The surface covered by this nanobody combined a hydrophobic patch on the target's strands, a helix edge, loops bearing positive charges, and the start of the C-terminal tail. The target was the molybdopterin synthase sulfur carrier subunit from a Phycisphaerae bacterium. All structures and binding effects described here were computed, and confirming them would take experiments.

Target sequence: MAGDNITCTVLLFAKAAEVFGKRETQLTLPVQSTGNDLFGLLSEQVPEFAQLKCTCAIAVNKTLCSFETPIEDKAVVAILPPVSGG

Starting nanobody sequence: QVQLVESGGGLVQAGGSLRLSCAASGFLSSRSWTHWYRQAPGKEREWVAAIKSSGDEGHYADSVKGRFTISRDNAKNTVYLQMNSLKPEDTAVYYCNVDEIYEDGSYDEYWGQGTQVTVSA

In silico complex, binder last:
């Protein structure tokens, strides 16, 4: 059974955790899915989450990535709101 | 290295109050956020409240708004969670969390060991 899907762990920091109500969740996504797709799935679960995309960065395995970067299987994806401000 | 120690948990009757403390040892940047999470037996850990180290505004889950107040005392490097009008559904282990997020996308996570809050009917 060739994998048509990947599984990743999503860590939600600060405002992202507040909006989602959790610090961590697991997602299953099709192979070649990106941060855009991941964010879309989170927004389907919690519609208010969609509003965060313009202010959050994502990091895959603790490295900043664009939302267009494909996510590898078993990656840890962090949703990182702005570190400054308030 | 930052260490977090929660205290102030206990047994209280419904309608009662408790104040939890989260004392940090070590340096936390002014940009850090302190969060309270709670976990009841057999349930997922849920977000409760947050406050930024440099701000005074608390943020709260809907289930606790109006009953809980988060505050901080920077001189003591301590964050407080004042819990009023407690309900049996507030029974959980309460965890203090601080995350340090860096510009390169790396991060450090700090968690306390938790403090038990039990609210009897």

Residues are numbered sequentially along each chain, without an antibody numbering scheme. In the starting model, the binder's CDR3 loop laid Ile101 and Tyr107 on the patch formed by target Leu11, Phe13, Ala78 and Leu80. Binder Asp99 and Glu109 formed salt bridges with target Arg23, while the framework met target Glu18, Gly21, Lys22 and Arg23. Each round mutated the best design so far, called the current lead, and was judged against it.

## Round 1: W33Y

The CDR1 mutation W33Y was predicted to strengthen binding. Trp33 had only grazed target Ala14, and the smaller tyrosine did the same. Elsewhere, binder Arg31 gained a contact with Gly85 in the target's tail. A slimmer ring may have let the loop settle more comfortably, although the contacts at position 33 did not explain the gain. This variant became the current lead.

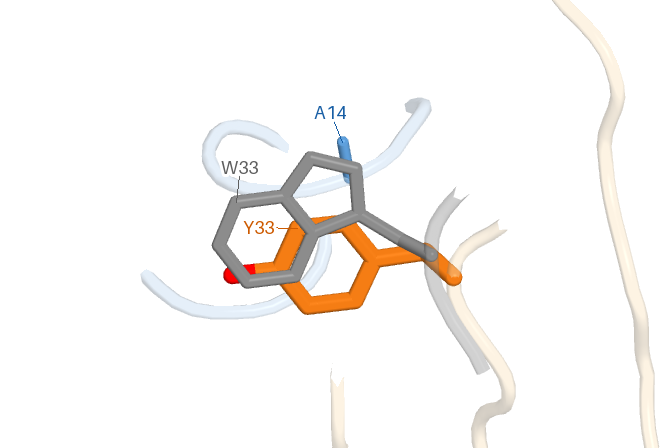
W33Y is shown beside target Ala14, with the old side chain in gray, the new one in orange and the target in blue. Only one of the repeated predictions is pictured each time, with dashes for its possible hydrogen bonds; the discussion ignores those that don't recur across predictions.

## Round 2: S54N, I101V and G105P

Combining S54N in CDR2 with I101V and G105P in CDR3 gave a much poorer predicted binder. Asn54 lacked the hydrogen bond that Ser54 had made to the backbone of target Gly85. Val101 kept the isoleucine's partners, target Phe13, Leu80 and Val83, while Pro105 pressed against target Leu64, which glycine had merely brushed.

Binder Asp99 gained a hydrogen bond to the backbone of target Ala14 but lost its salt bridge with Arg23. Binder Tyr107 lost both its packing on target Leu11 and its hydrogen bond to Lys62. A rigid proline could have distorted CDR3, but the three effects could not be separated. None of the mutations was kept.

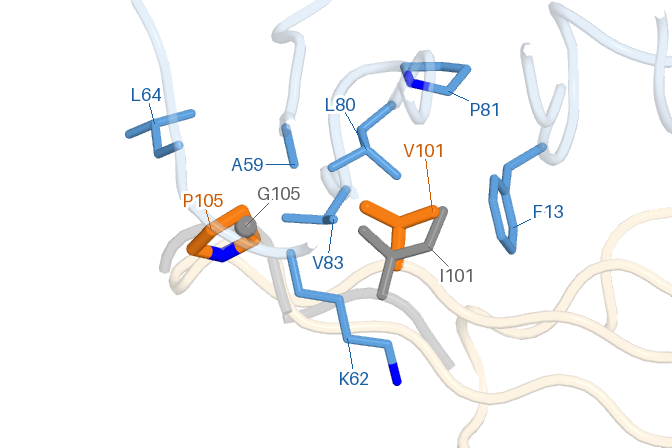
I101V and G105P are shown with target residues including Phe13, Leu64, Leu80 and Val83.

## Round 3: H35S

With H35S in CDR1, predicted binding was improved. His35 had rested against target Ala14, whereas serine made no lasting contact, and binder Arg31 also let go of target Gly85. These losses offered no direct explanation, though removing a bulky polar ring may have eased crowding. Ser35 joined Tyr33 in the current lead.

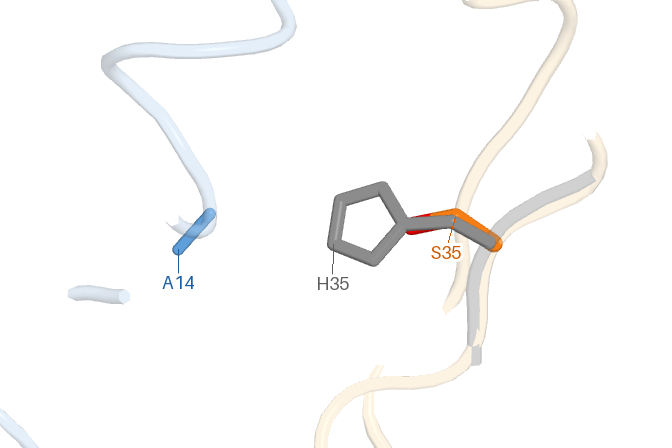
H35S is shown near target Ala14.

## Round 4: D104Y

Predicted binding was essentially unchanged by D104Y in CDR3. Asp104 had lightly touched target Lys62 and Leu64, and Tyr104 formed a main-chain hydrogen bond with Leu64. Binder Tyr37 and Asn97 gained hydrogen bonds to target Arg23, as did Asp99 to the backbone of Ala14. However, binder Glu44 lost its salt bridge with target Lys22, and Trp47 lost its hold on Gly21. Gains and losses appeared to cancel, and the current lead kept Asp104.

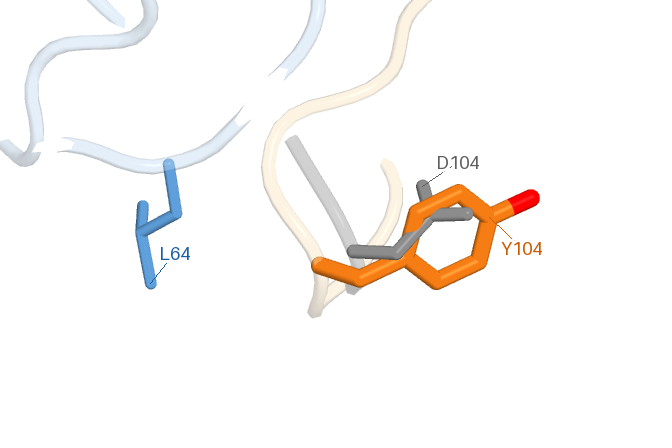
D104Y is shown beside target Leu64.

## Round 5: Y33I, Y102F and S106D

Together, Y33I in CDR1 and Y102F and S106D in CDR3 were predicted to stabilize the complex. In the current lead, Tyr33 had come to pack against target Ala14 and hydrogen-bond to Glu18; isoleucine retained only the packing. Position 102 had no stable target contact with either ring. Asp106 turned the serine's faint contact with target Lys62 into a salt bridge, and binder Trp47 gained packing against target Ala17.

The new charge pair was a plausible source of the gain, but no mutation could be credited individually. All three entered the current lead.

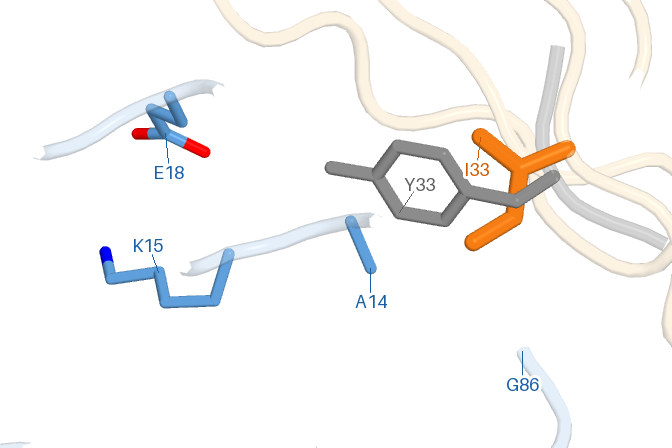
Y33I is shown with target Ala14, Lys15, Glu18 and Gly86.

## Round 6: S54N

On its own, S54N left predicted binding about the same. In this background, neither serine nor asparagine held a contact with the target. Binder Glu103 replaced Arg31 in packing against target Val83. This tolerance suggested that the CDR3 mutations had mattered more in round 2, although Ser54 had then had a hydrogen bond to lose. Ser54 was retained.

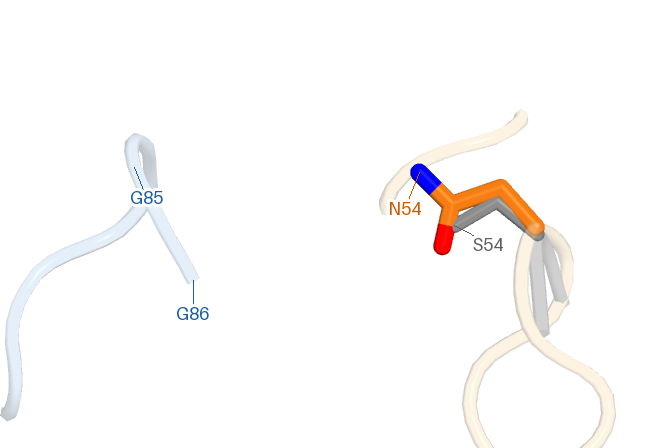
S54N is shown with target Gly85 and Gly86.

## Round 7: D104S

D104S was predicted neither to strengthen nor to weaken binding appreciably. Asp104 had skimmed target Lys62, Thr63 and Leu64, and serine made the same main-chain hydrogen bond to Leu64 as tyrosine had. Since acidic, aromatic and small polar residues fared alike, this side chain probably contributed little. The current lead stayed as it was.

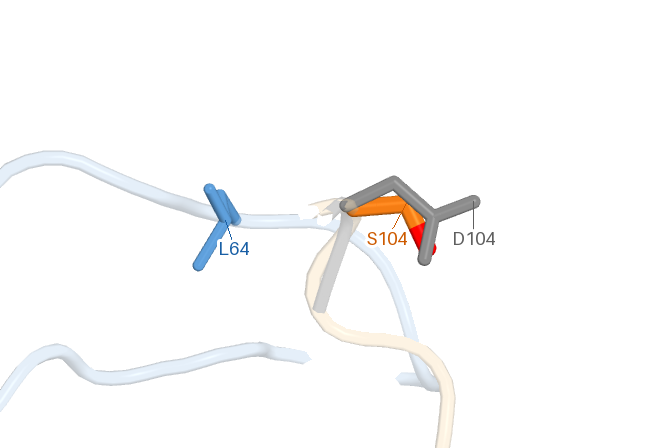
D104S is shown beside target Leu64.

## Round 8: G105H

The CDR3 mutation G105H was predicted to destabilize the complex severely. Gly105 had lain close to target Ala59, Lys62, Leu64 and Leu80, touching them only lightly. The histidine variant could not be placed reliably on the target, so its contacts were unknown. Glycine has no side chain and permits unusual backbone angles, and either property may have been needed here. Gly105 remained.

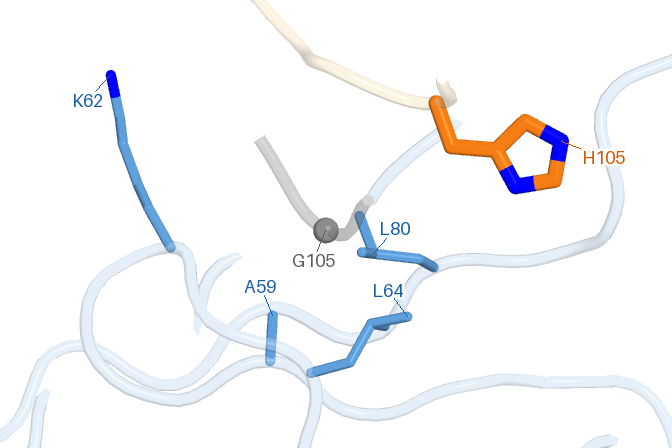
G105H is overlaid on the earlier design's pose, among target Ala59, Lys62, Leu64 and Leu80.

## Round 9: R31S, N97I and G105L

Predicted binding was sharply reduced by R31S in CDR1 together with N97I and G105L in CDR3. Binder Arg31 had packed against target Val83, Asn97 had grazed Arg23, and Gly105 had sat beside Leu64 and Leu80. No trustworthy binding arrangement emerged for the variant. After round 8, replacing the glycine was the leading suspect, although the other mutations could have contributed. All three were discarded.

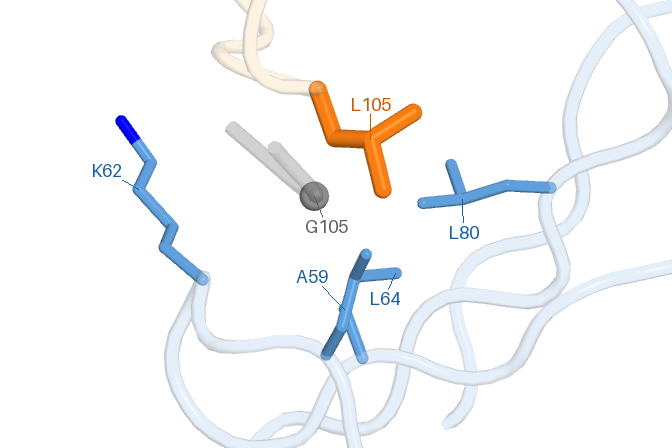
G105L is superimposed on the earlier design's pose, with target Ala59, Lys62, Leu64 and Leu80.

## Round 10: D99E

D99E in CDR3 produced a poorer predicted binder. Like aspartate, glutamate packed against target Phe13 and formed a salt bridge with Arg23, and it added a hydrogen bond to the backbone of Ala14. Binder Arg31, meanwhile, lost contact with target Val83. The contacts did not clearly account for the decline, but the extra methylene may have fitted awkwardly between Phe13 and Arg23. The current lead kept Asp99.

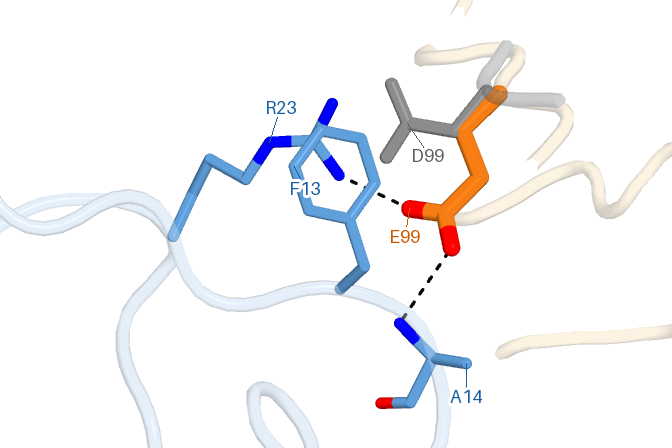
D99E is shown with target Phe13, Ala14 and Arg23.

## Round 11: G55D, I101Y and G105Y

G55D in CDR2, with I101Y and G105Y in CDR3, was predicted to weaken binding greatly. Gly55 had made no persistent target contact, whereas Ile101 had nestled against target Phe13, Leu80 and Val83, and Gly105 had also approached Leu80. The variant's placement was too uncertain to read new contacts from. Two tyrosines may have overfilled this region, though their separate roles were unresolved. The set was not carried forward.

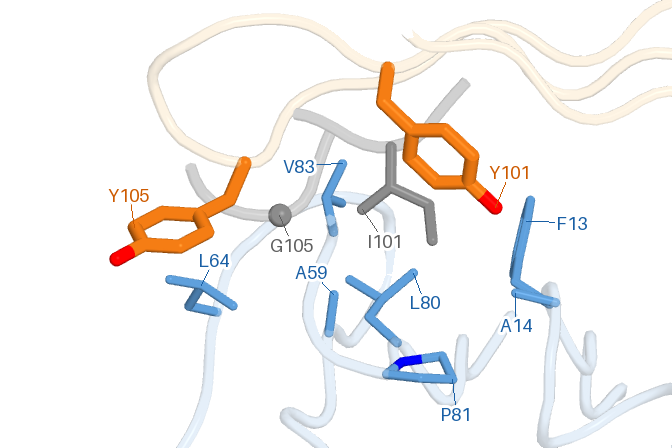
I101Y and G105Y are laid onto the earlier design's pose, with target residues including Phe13, Leu64, Leu80 and Val83.

## Round 12: E109L

After E109L in CDR3, predicted binding was greatly reduced. Glu109 had formed a salt bridge with target Arg23, and leucine could only pack against it. Binder Asn97 gained a hydrogen bond to Arg23 and Tyr37 reached target Lys22, while Trp47 lost contact with Ala17. Neutral contacts apparently could not replace a carboxylate beside this arginine. Glu109 stayed.

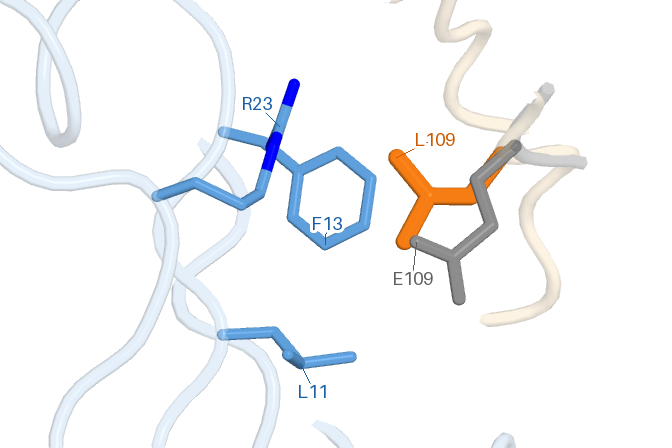
E109L is shown with target Leu11, Phe13 and Arg23.

## Round 13: D106Y

D106Y was predicted to destabilize the complex markedly. Tyrosine exchanged the salt bridge with target Lys62 for packing and a main-chain hydrogen bond to the same residue. The binder also shifted, breaking Glu44's salt bridge with target Lys22 and Trp47's contacts with Gly21. The lost charge, the added bulk or both may have been responsible. Asp106 was retained.

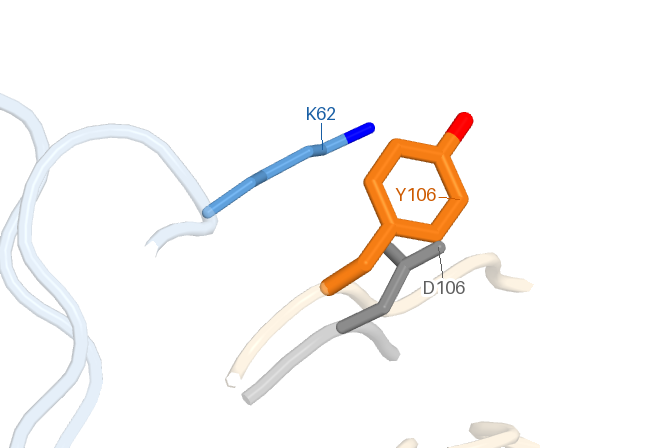
D106Y is shown beside target Lys62.

## Round 14: G55N, D104F and Y107M

The variant with G55N in CDR2 and D104F and Y107M in CDR3 was a far poorer predicted binder. Gly55 and Asp104 had made little or no target contact. Tyr107, in contrast, had packed against target Leu11, Phe13, Lys62 and Ala78 and hydrogen-bonded to Lys62 through backbone atoms. The variant gave no dependable model of the complex. Because position 104 had tolerated a ring in round 4, losing Tyr107 was the likelier cause, though Gly55 might also have mattered. The current lead was unchanged.

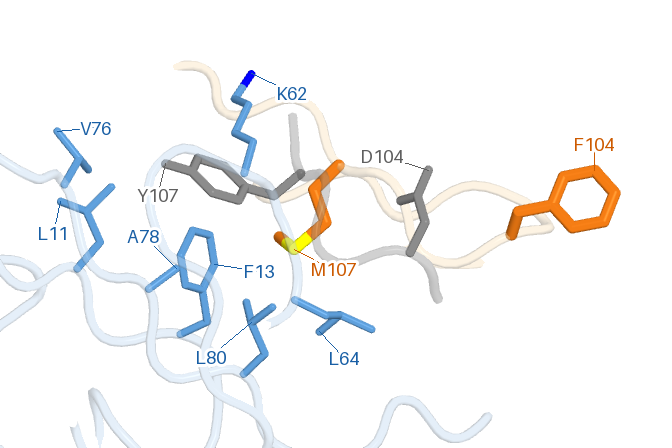
Y107M and D104F are overlaid on the earlier design's pose, with target residues including Leu11, Phe13, Lys62, Leu64 and Ala78.

## Round 15: D99F

D99F was predicted to weaken binding drastically. Asp99 had lain against target Phe13 while pairing with Arg23, and with phenylalanine the binder's position could no longer be assigned with confidence. The mutation removed the charge and added bulk where even glutamate had been unfavorable, so both probably mattered. It was not kept.

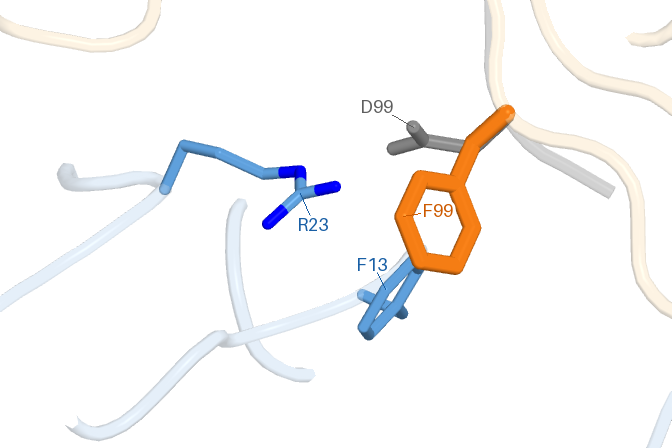
D99F is superimposed on the earlier design's pose, near target Phe13 and Arg23.

## Round 16: D99S

With D99S, predicted binding was much reduced. Serine still packed against target Phe13 but lost the salt bridge with Arg23, and binder Trp47 slipped away from target Ala17. Since serine added no bulk, the result pointed to the missing charge. Taken with glutamate and phenylalanine, it suggested that this site needed both a negative charge and a short reach. Asp99 remained.

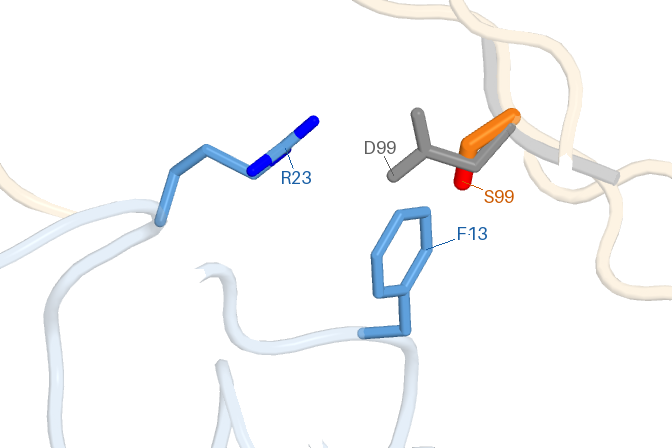
D99S is shown with target Phe13 and Arg23.

## What this target wants from a binder

The best design was the one from round 5, which differed from the start by W33I, H35S, Y102F and S106D. It was a far better predicted binder than the starting nanobody, and its interface was modelled with confidence.

Final nanobody sequence: QVQLVESGGGLVQAGGSLRLSCAASGFLSSRSITSWYRQAPGKEREWVAAIKSSGDEGHYADSVKGRFTISRDNAKNTVYLQMNSLKPEDTAVYYCNVDEIFEDGDYDEYWGQGTQVTVSA

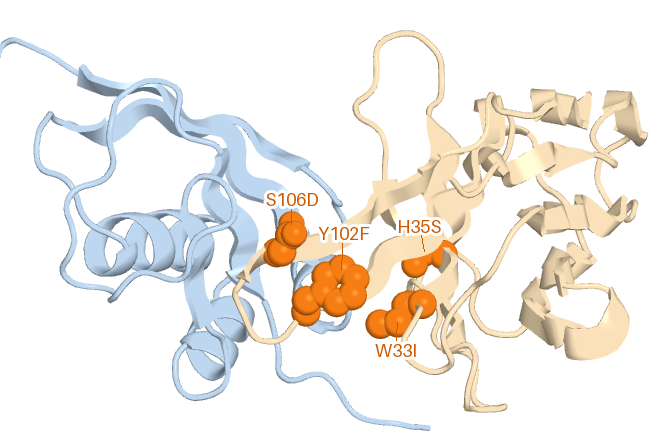
The final complex is shown with the target in pale blue, the binder in pale orange and the side chains that differ from the start as orange spheres.

The predictions favored acidic binder residues facing the target's positive charges: Asp99 and Glu109 at Arg23, and Asp106 at Lys62. They also favored keeping Ile101 and the aromatic Tyr107 on the hydrophobic patch around target Phe13, although these two were only mutated alongside other positions. Framework Tyr37, Glu44, Trp47 and Trp111 covered the neighboring surface from target Ala17 to Arg23, but were never varied.

Near target Ala14, the models preferred smaller side chains at binder positions 33 and 35, while positions 54 and 104 tolerated the single substitutions tried. The changes to avoid, by these predictions, were lengthening Asp99, placing neutral residues at 99 or 109, putting a bulky ring at 106, and replacing Gly105, which appeared to let CDR3 lie close against the target.